Client: The target is an archaeal winged helix-turn-helix transcriptional regulator: MSGKMLSGTLKELELIERHLMMLKAIKANQPVGIIRLSELTGIPQHKVRYSLRLLERDGLIMATQDGAKITDRYGDFTRELAESLDKAISVAEGIRDRASKE

The starting nanobody is: QVQLVESGGGLVQAGGSLRLSCAASGFTSSIDLTAWFRRAPGKEREFVAAIFGLSGGTFYTDSVKGRFTISRDHAKNTVSLQMNSLRPEDTAVYYCATDSYNRPYDYWGQGTRVTVSA

Computed backbone of the complex, before any changes:
């Protein structure tokens, strides 16, 4: 299997999976900080910090004095992500089918 | 009901290897993250390693990096922990755990004992 052709894509999916785990942990424990999130998930603090920066940039969480909290954008984000992933799955299935016939 | 059953523990000399397995059954929802934790005598439970259920991304506590490898077998619905270059300080009861919809690491196995002799 040529995993090298898709390695960047798979790494991006891994990052999305980490972001979703962070959102789950924040939703359950908000307000919550980096050290506690790292303890709750086992994910190293530097990766937690990186995920939180991206989630905050995209407006999904907000920093408060007591830690991170989910914003009103969460519902829209999860729906939009699901729709985008559905489209990506359809395209990937088509590519796989063409490759298997070649 | 979700059940997690650990196996593969035992007695081994320092420098040796063991492979732990965690078999999962009864899933009703996504399992996004599976991890191994351990508890040494008289100490609190600590994180060892984790693997994401879909992507296969892994994380390790610093003391086991390069020695332990976590992996997932989707066909057998198992998660394994290969432990190489074992040290006496790795002696502990090892637990596997997985998340629920609402909380990280809400489901736990009963544990398997690992003893590393000098």
């Amino acid at each position: 299997m040529s995993g090298k052709m898709l390695s960047g894509t798979l790494k991006e999916l891994e990052l999305i999976e980490r972001h979703l785990m962070m959102l789950k942990a924040i939703k359950a424990n908000q307000p919550v900080g980096i050290i506690r999130l790292s303890e709750l998930t086992g994910i190293p603090q530097h990766k937690v910090r990186y995920s939180l920066r991206l989630l905050e940039r995209d407006g999904l969480i907000m920093a408060t004095q007591d830690g991170a909290k989910i914003t009103d954008r969460y519902g829209d984000f999860t729906r939009e992500l699901a729709e985008s992933l559905d489209k990506a799955i359809s395209v990937a299935e088509g590519i796989r089918d063409r490759a298997s016939k070649e | 009901q979700v059940q997690l059953v650990e196996s593969g523990g035992g007695l081994v000399q320092a420098g040796g290897s063991l492979r732990l397995s965690c078999a999962a059954s009864g899933f009703t929802s996504s399992i996004d993250l599976t991890a191994w934790f351990r508890r040494a005598p008289g100490k609190e439970r600590e994180f060892v390693a984790a693997i994401f259920g879909l992507s296969g991304g892994t994380f390790y506590t610093d003391s086991v990096k390069g020695r332990f490898t976590i992996s997932r077998d989707h066909a057998k619905n198992t998660v394994s922990l290969q432990m190489n270059s074992l040290r006496p300080e790795d002696t502990a009861v090892y637990y596997c755990a997985t998340d629920s919809y609402n909380r990280p690491y809400d489901y736990w196995g009963q544990g398997t004992r690992v003893t590393v002799s000098a």

How does it sit on the target?

Consultant: It has no reliably predicted position. All structures and binding effects here are inferred by computation, not observed. Numbering runs sequentially along each chain, without an antibody scheme.

Client: Call the best design so far the parent sequence. What do F52L in CDR2 and Y105F in CDR3 do together?

Consultant: Predicted affinity decreases. One change removes an aromatic ring and the other a hydroxyl, but neither design is placed reliably, so contacts cannot explain the result.

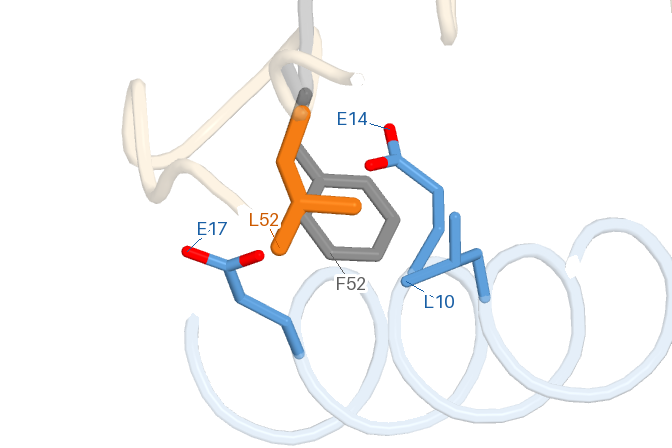
F52L near target Leu10, Glu14 and Glu17, with the parent overlaid on the variant's pose (old side chain gray, new orange, target residues blue). Each close-up shows one of several predicted models, with close polar atoms joined by dashes; the text goes by what most predictions agree on, which may be fewer bonds.

Client: What about L33E in CDR1?

Consultant: This variant ranks lower. A charge replaces a hydrophobic side chain, though with the binding position still uncertain, the cause is unclear.

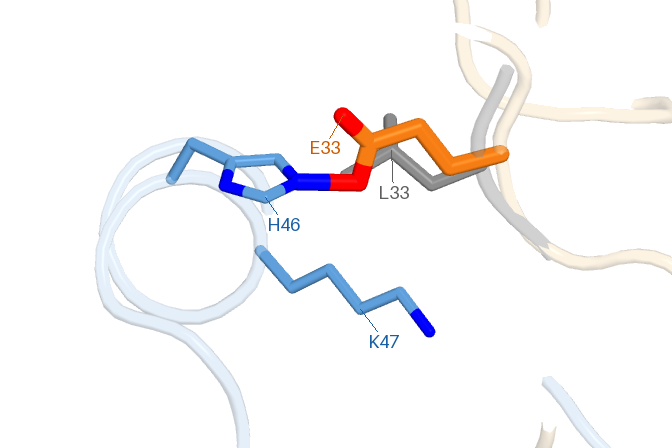
L33E near target His46 and Lys47, with the parent overlaid on the variant's pose.

Client: And G57S in CDR2 with N102D in CDR3?

Consultant: It is expected to be a weaker binder. There are no dependable contacts to interpret, and the starting design remains the parent sequence.

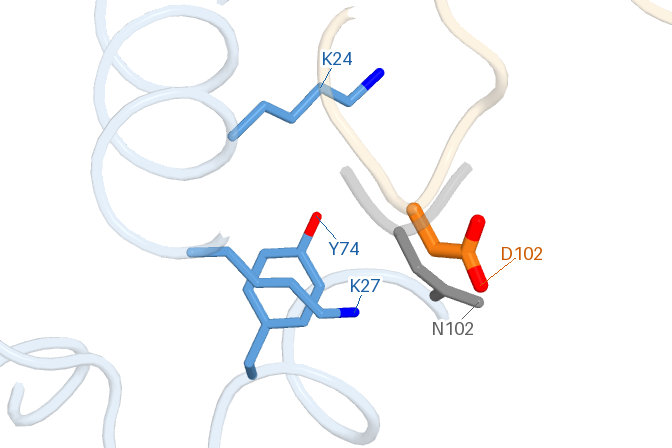
N102D near target Lys24, Lys27 and Tyr74, with the parent overlaid on the variant's pose.

Client: How about L33V with R103A in CDR3?

Consultant: Predicted affinity increases, and both changes are kept. The nanobody now adopts a well-defined position, with Val33 against target Met21 and Ala103 grazing target Lys24 and Ala28. Valine may fit better than the longer leucine, and losing arginine may ease repulsion from Lys24, but neither change can be credited alone.

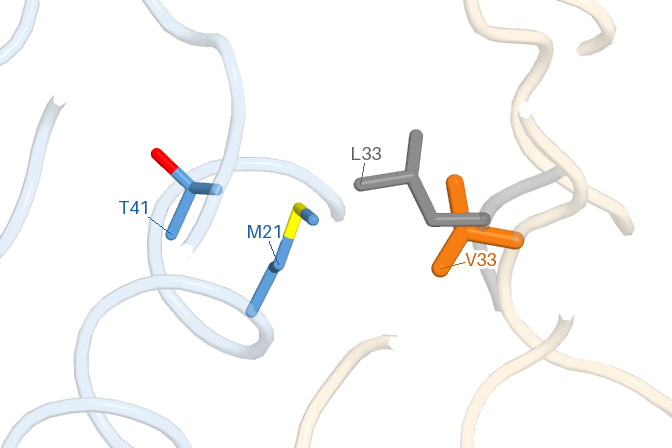
L33V with target Met21 and Thr41.

Client: What does Y105H do to that parent sequence?

Consultant: Predicted affinity is far lower. Binder Tyr105 rests against target Met21, Leu40 and Thr41 and hydrogen-bonds to the Thr41 backbone. With histidine, the placement becomes uncertain. Its smaller, more polar ring probably cannot reproduce both the packing and the bond.

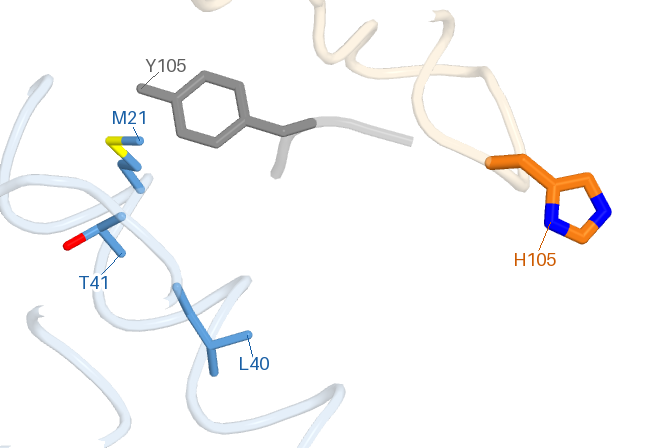
Y105H overlaid on the parent's pose, with target Met21, Leu40 and Thr41.

Client: And G57P?

Consultant: The variant ranks much lower. Binder Gly57 only brushes target Glu14, yet proline leaves no clear binding position. So light a contact explains little; proline's restricted backbone may distort CDR2.

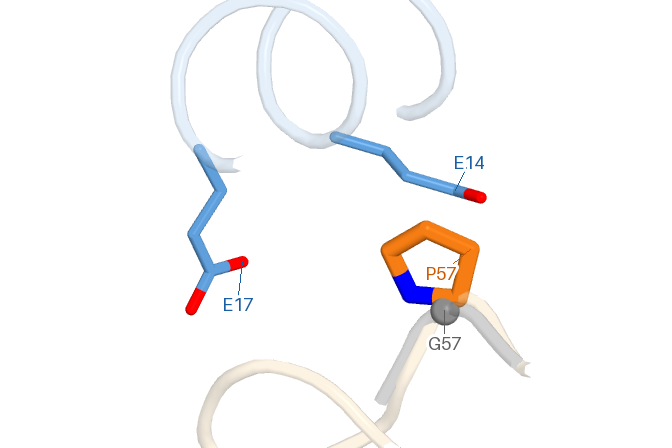
G57P overlaid on the parent's pose, with target Glu14 and Glu17.

Client: What about S55H in CDR2 with P104E in CDR3?

Consultant: Predicted affinity decreases sharply, and the arrangement becomes unreliable. Binder Ser55 lies against target Glu14 and makes backbone and side-chain hydrogen bonds with Glu17, while binder Pro104 meets target Lys24 and Ala25. Histidine might crowd those bonds, or losing proline might loosen CDR3.

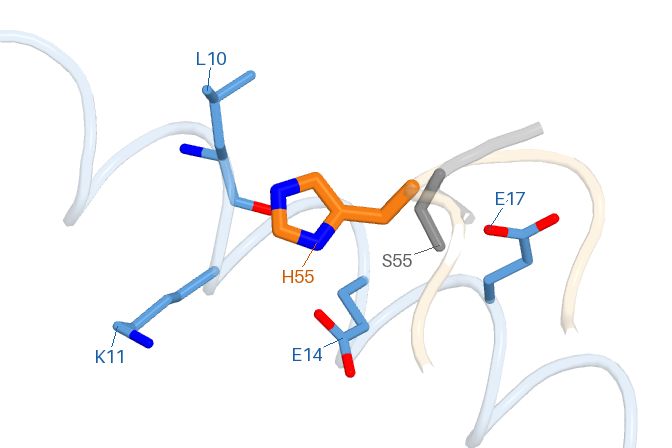
S55H overlaid on the parent's pose, with target Leu10, Lys11, Glu14 and Glu17.

Client: How does F59G in CDR2 fare with N102M?

Consultant: A much weaker binder is expected, with no settled position. Binder Phe59 covers target Met21, Gly42 and Ile43, whereas binder Asn102 only skims target Lys24 and Ala28. Losing the ring seems the likelier cause, though this pair does not isolate it.

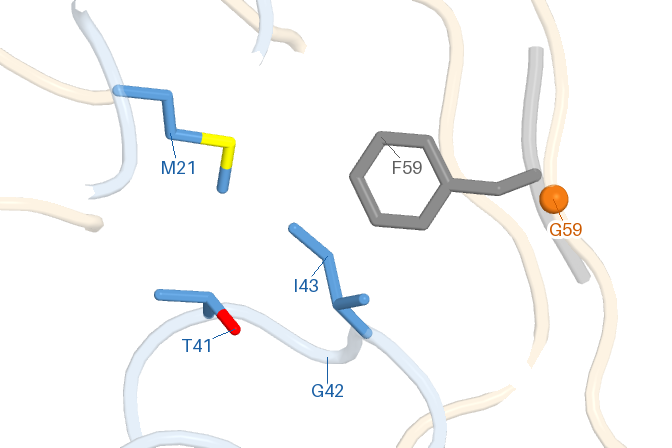
F59G with target Met21, Thr41, Gly42 and Ile43.

Client: And F59H alone?

Consultant: It ranks far lower and cannot be placed reliably either. Histidine retains a ring but is more polar, suggesting that the target patch around Met21 and Ile43 prefers a hydrophobic partner.

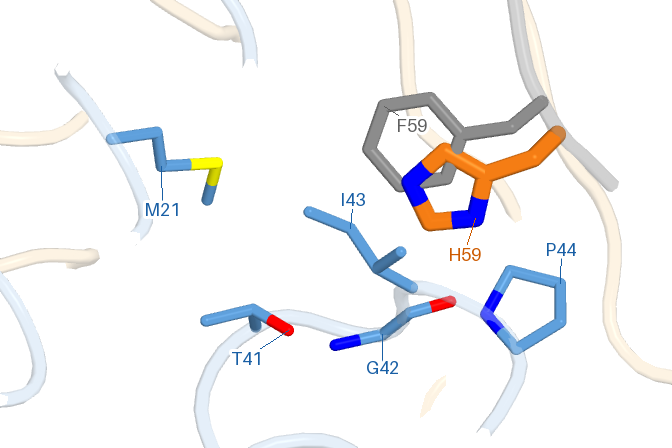
F59H with target Met21, Thr41, Gly42, Ile43 and Pro44.

Client: What happens with A103E?

Consultant: Predicted affinity is much lower, and the docking becomes doubtful. Binder Ala103 lightly touches target Lys24 and Ala28, so glutamate might seem a natural partner for the lysine. However, the designs with arginine here also lack a clear position, hinting that small size matters more than charge.

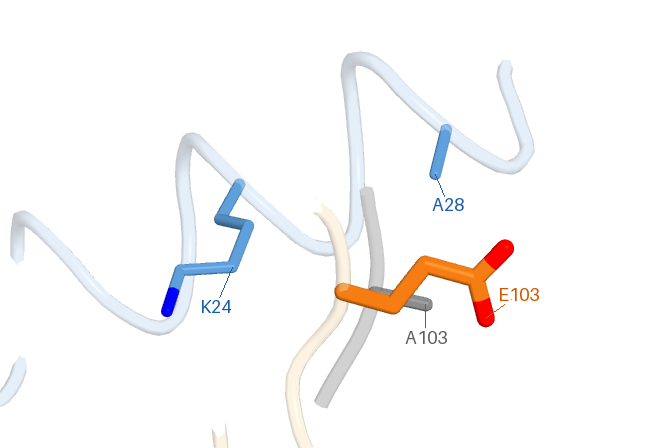
A103E with target Lys24 and Ala28.

Client: What about Y101P in CDR3?

Consultant: This variant ranks higher and becomes the parent sequence. Proline, like the tyrosine before it, makes only glancing contact with target Lys24, but binder Pro104 now also presses against target Met21. The benefit may be indirect, with proline holding CDR3 in a shape that fits.

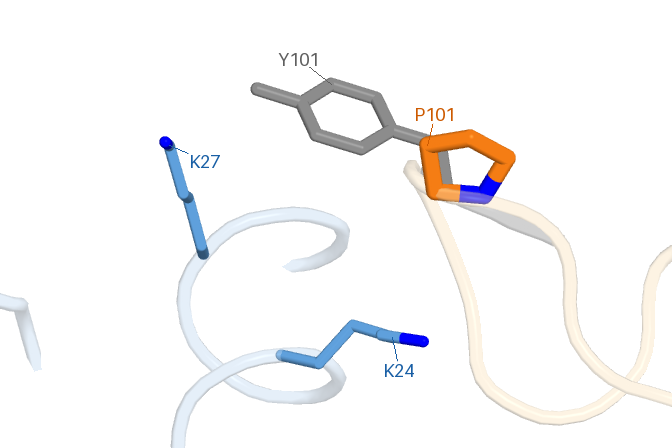
Y101P with target Lys24 and Lys27.

Client: How does Y105T compare with that?

Consultant: Predicted affinity decreases greatly, and no trustworthy placement remains. Threonine keeps a hydroxyl but is probably too short to cover target Met21 and Leu40 or reach the Thr41 backbone as tyrosine does.

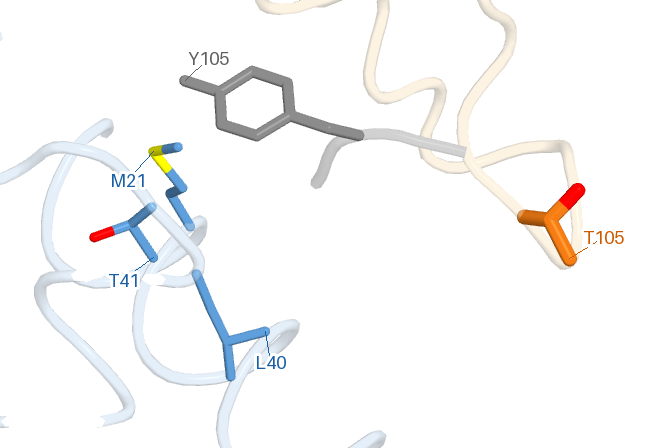
Y105T overlaid on the parent's pose, with target Met21, Leu40 and Thr41.

Client: And G57Y with Y105I?

Consultant: That is expected to be a far weaker binder, its position unresolved. Isoleucine is hydrophobic but cannot make tyrosine's hydrogen bond to target Thr41. A bulky ring replacing binder Gly57, near target Glu14, could also contribute.

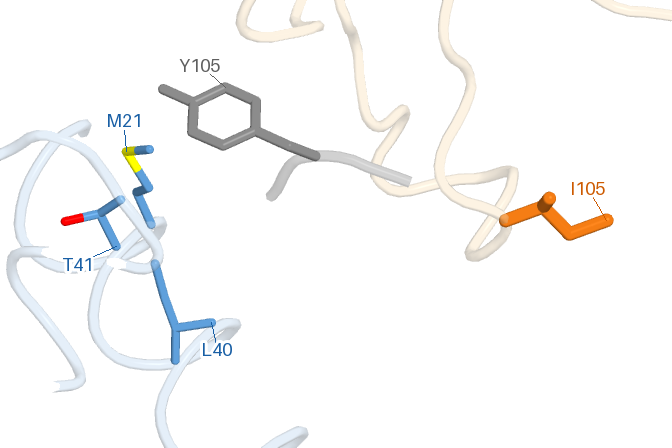
Y105I overlaid on the parent's pose, with target Met21, Leu40 and Thr41.

Client: What about A103P with Y105E?

Consultant: The pair ranks much lower and has no dependable placement. Glutamate would bring charge to where tyrosine covers target Met21 and Leu40, and proline could bend CDR3 beside target Lys24 and Ala28. Their effects cannot be separated.

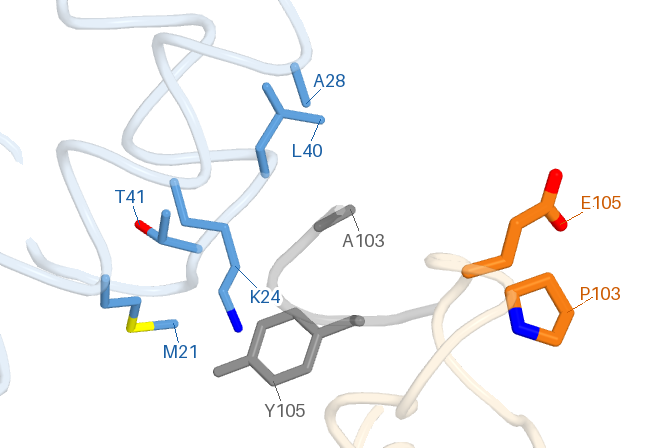
Y105E and A103P overlaid on the parent's pose, with target Met21, Lys24, Ala28, Leu40 and Thr41.

Client: How does D32L in CDR1 do with S55T?

Consultant: Predicted affinity is higher, and both changes carry forward. Binder Asp32 forms a salt bridge with target Lys24; leucine trades it for packing against target Glu17, Leu20 and Met21. Binder Thr55 keeps serine's contact with target Glu14 and its hydrogen bonds to Glu17, while adding packing against Leu13 and Glu17. Both plausibly bury more nonpolar surface, but their shares are unknown.

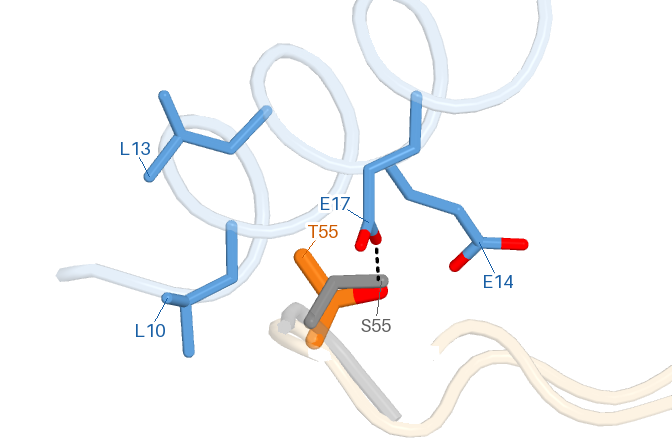
S55T with target Leu10, Leu13, Glu14 and Glu17.

Client: And F59R with P101Y?

Consultant: Predicted affinity decreases steeply, and the position becomes uncertain. Arginine puts a charge where phenylalanine meets target Met21, Gly42 and Ile43, while P101Y undoes a favorable change beside target Lys24. An earlier parent sequence docks clearly with Tyr101, so arginine is the stronger suspect.

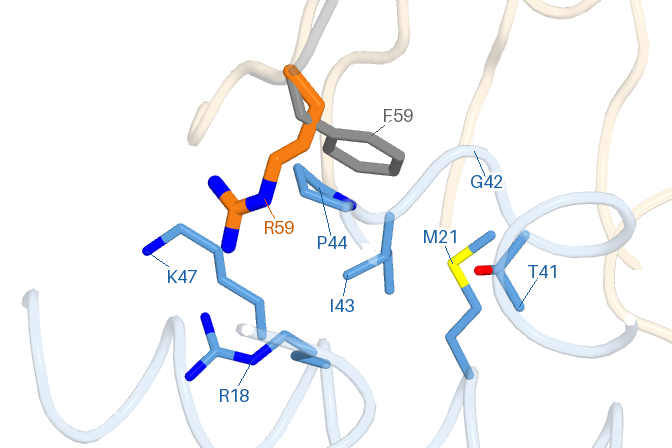
F59R with target Arg18, Met21, Thr41, Gly42, Ile43, Pro44 and Lys47.

Client: Which design ranks highest overall?

Consultant: The one carrying D32L, L33V, S55T, Y101P and R103A. Its predicted affinity is far higher than the starting design's, and its interface is modelled with confidence. Its sequence is: QVQLVESGGGLVQAGGSLRLSCAASGFTSSILVTAWFRRAPGKEREFVAAIFGLTGGTFYTDSVKGRFTISRDHAKNTVSLQMNSLRPEDTAVYYCATDSPNAPYDYWGQGTRVTVSA

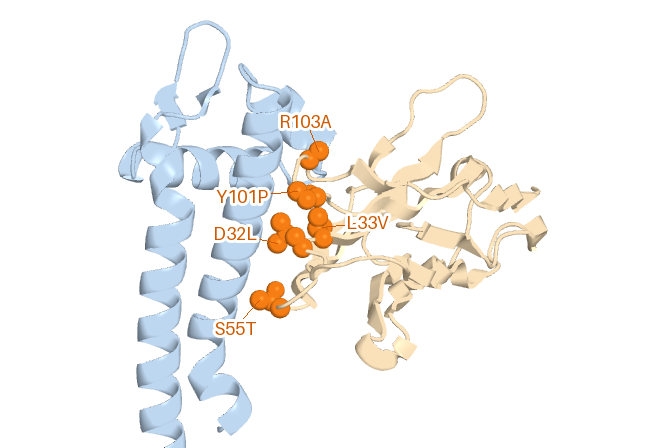
The final complex, with the target pale blue, the binder pale orange and side chains that differ from the start as orange spheres.

Client: So what does this target want from a binder?

Consultant: The predictions favor hydrophobic cover around Met21 on a target helix, supplied by binder Leu32, Val33, Phe52, Phe59, Pro104 and Tyr105. Tyrosine suits position 105, apparently by combining broad packing with a hydrogen bond to the target backbone, and position 59 favors a nonpolar aromatic ring. Framework Phe47 extends the cover to target Thr41 and Gly42.

Polar contacts flank this core. Binder Thr55 offers a small hydroxyl-bearing side chain and, with Leu54, hydrogen-bonds to target Glu17. Target Lys24 forms a salt bridge with binder Asp99 and a backbone hydrogen bond with binder Ser100. Nearby in CDR3, the predictions favor proline at 101 and a small alanine at 103.

They argue against smaller or charged replacements at binder positions 59 and 105, long charged side chains at 103, glutamate at 33 and proline at 57.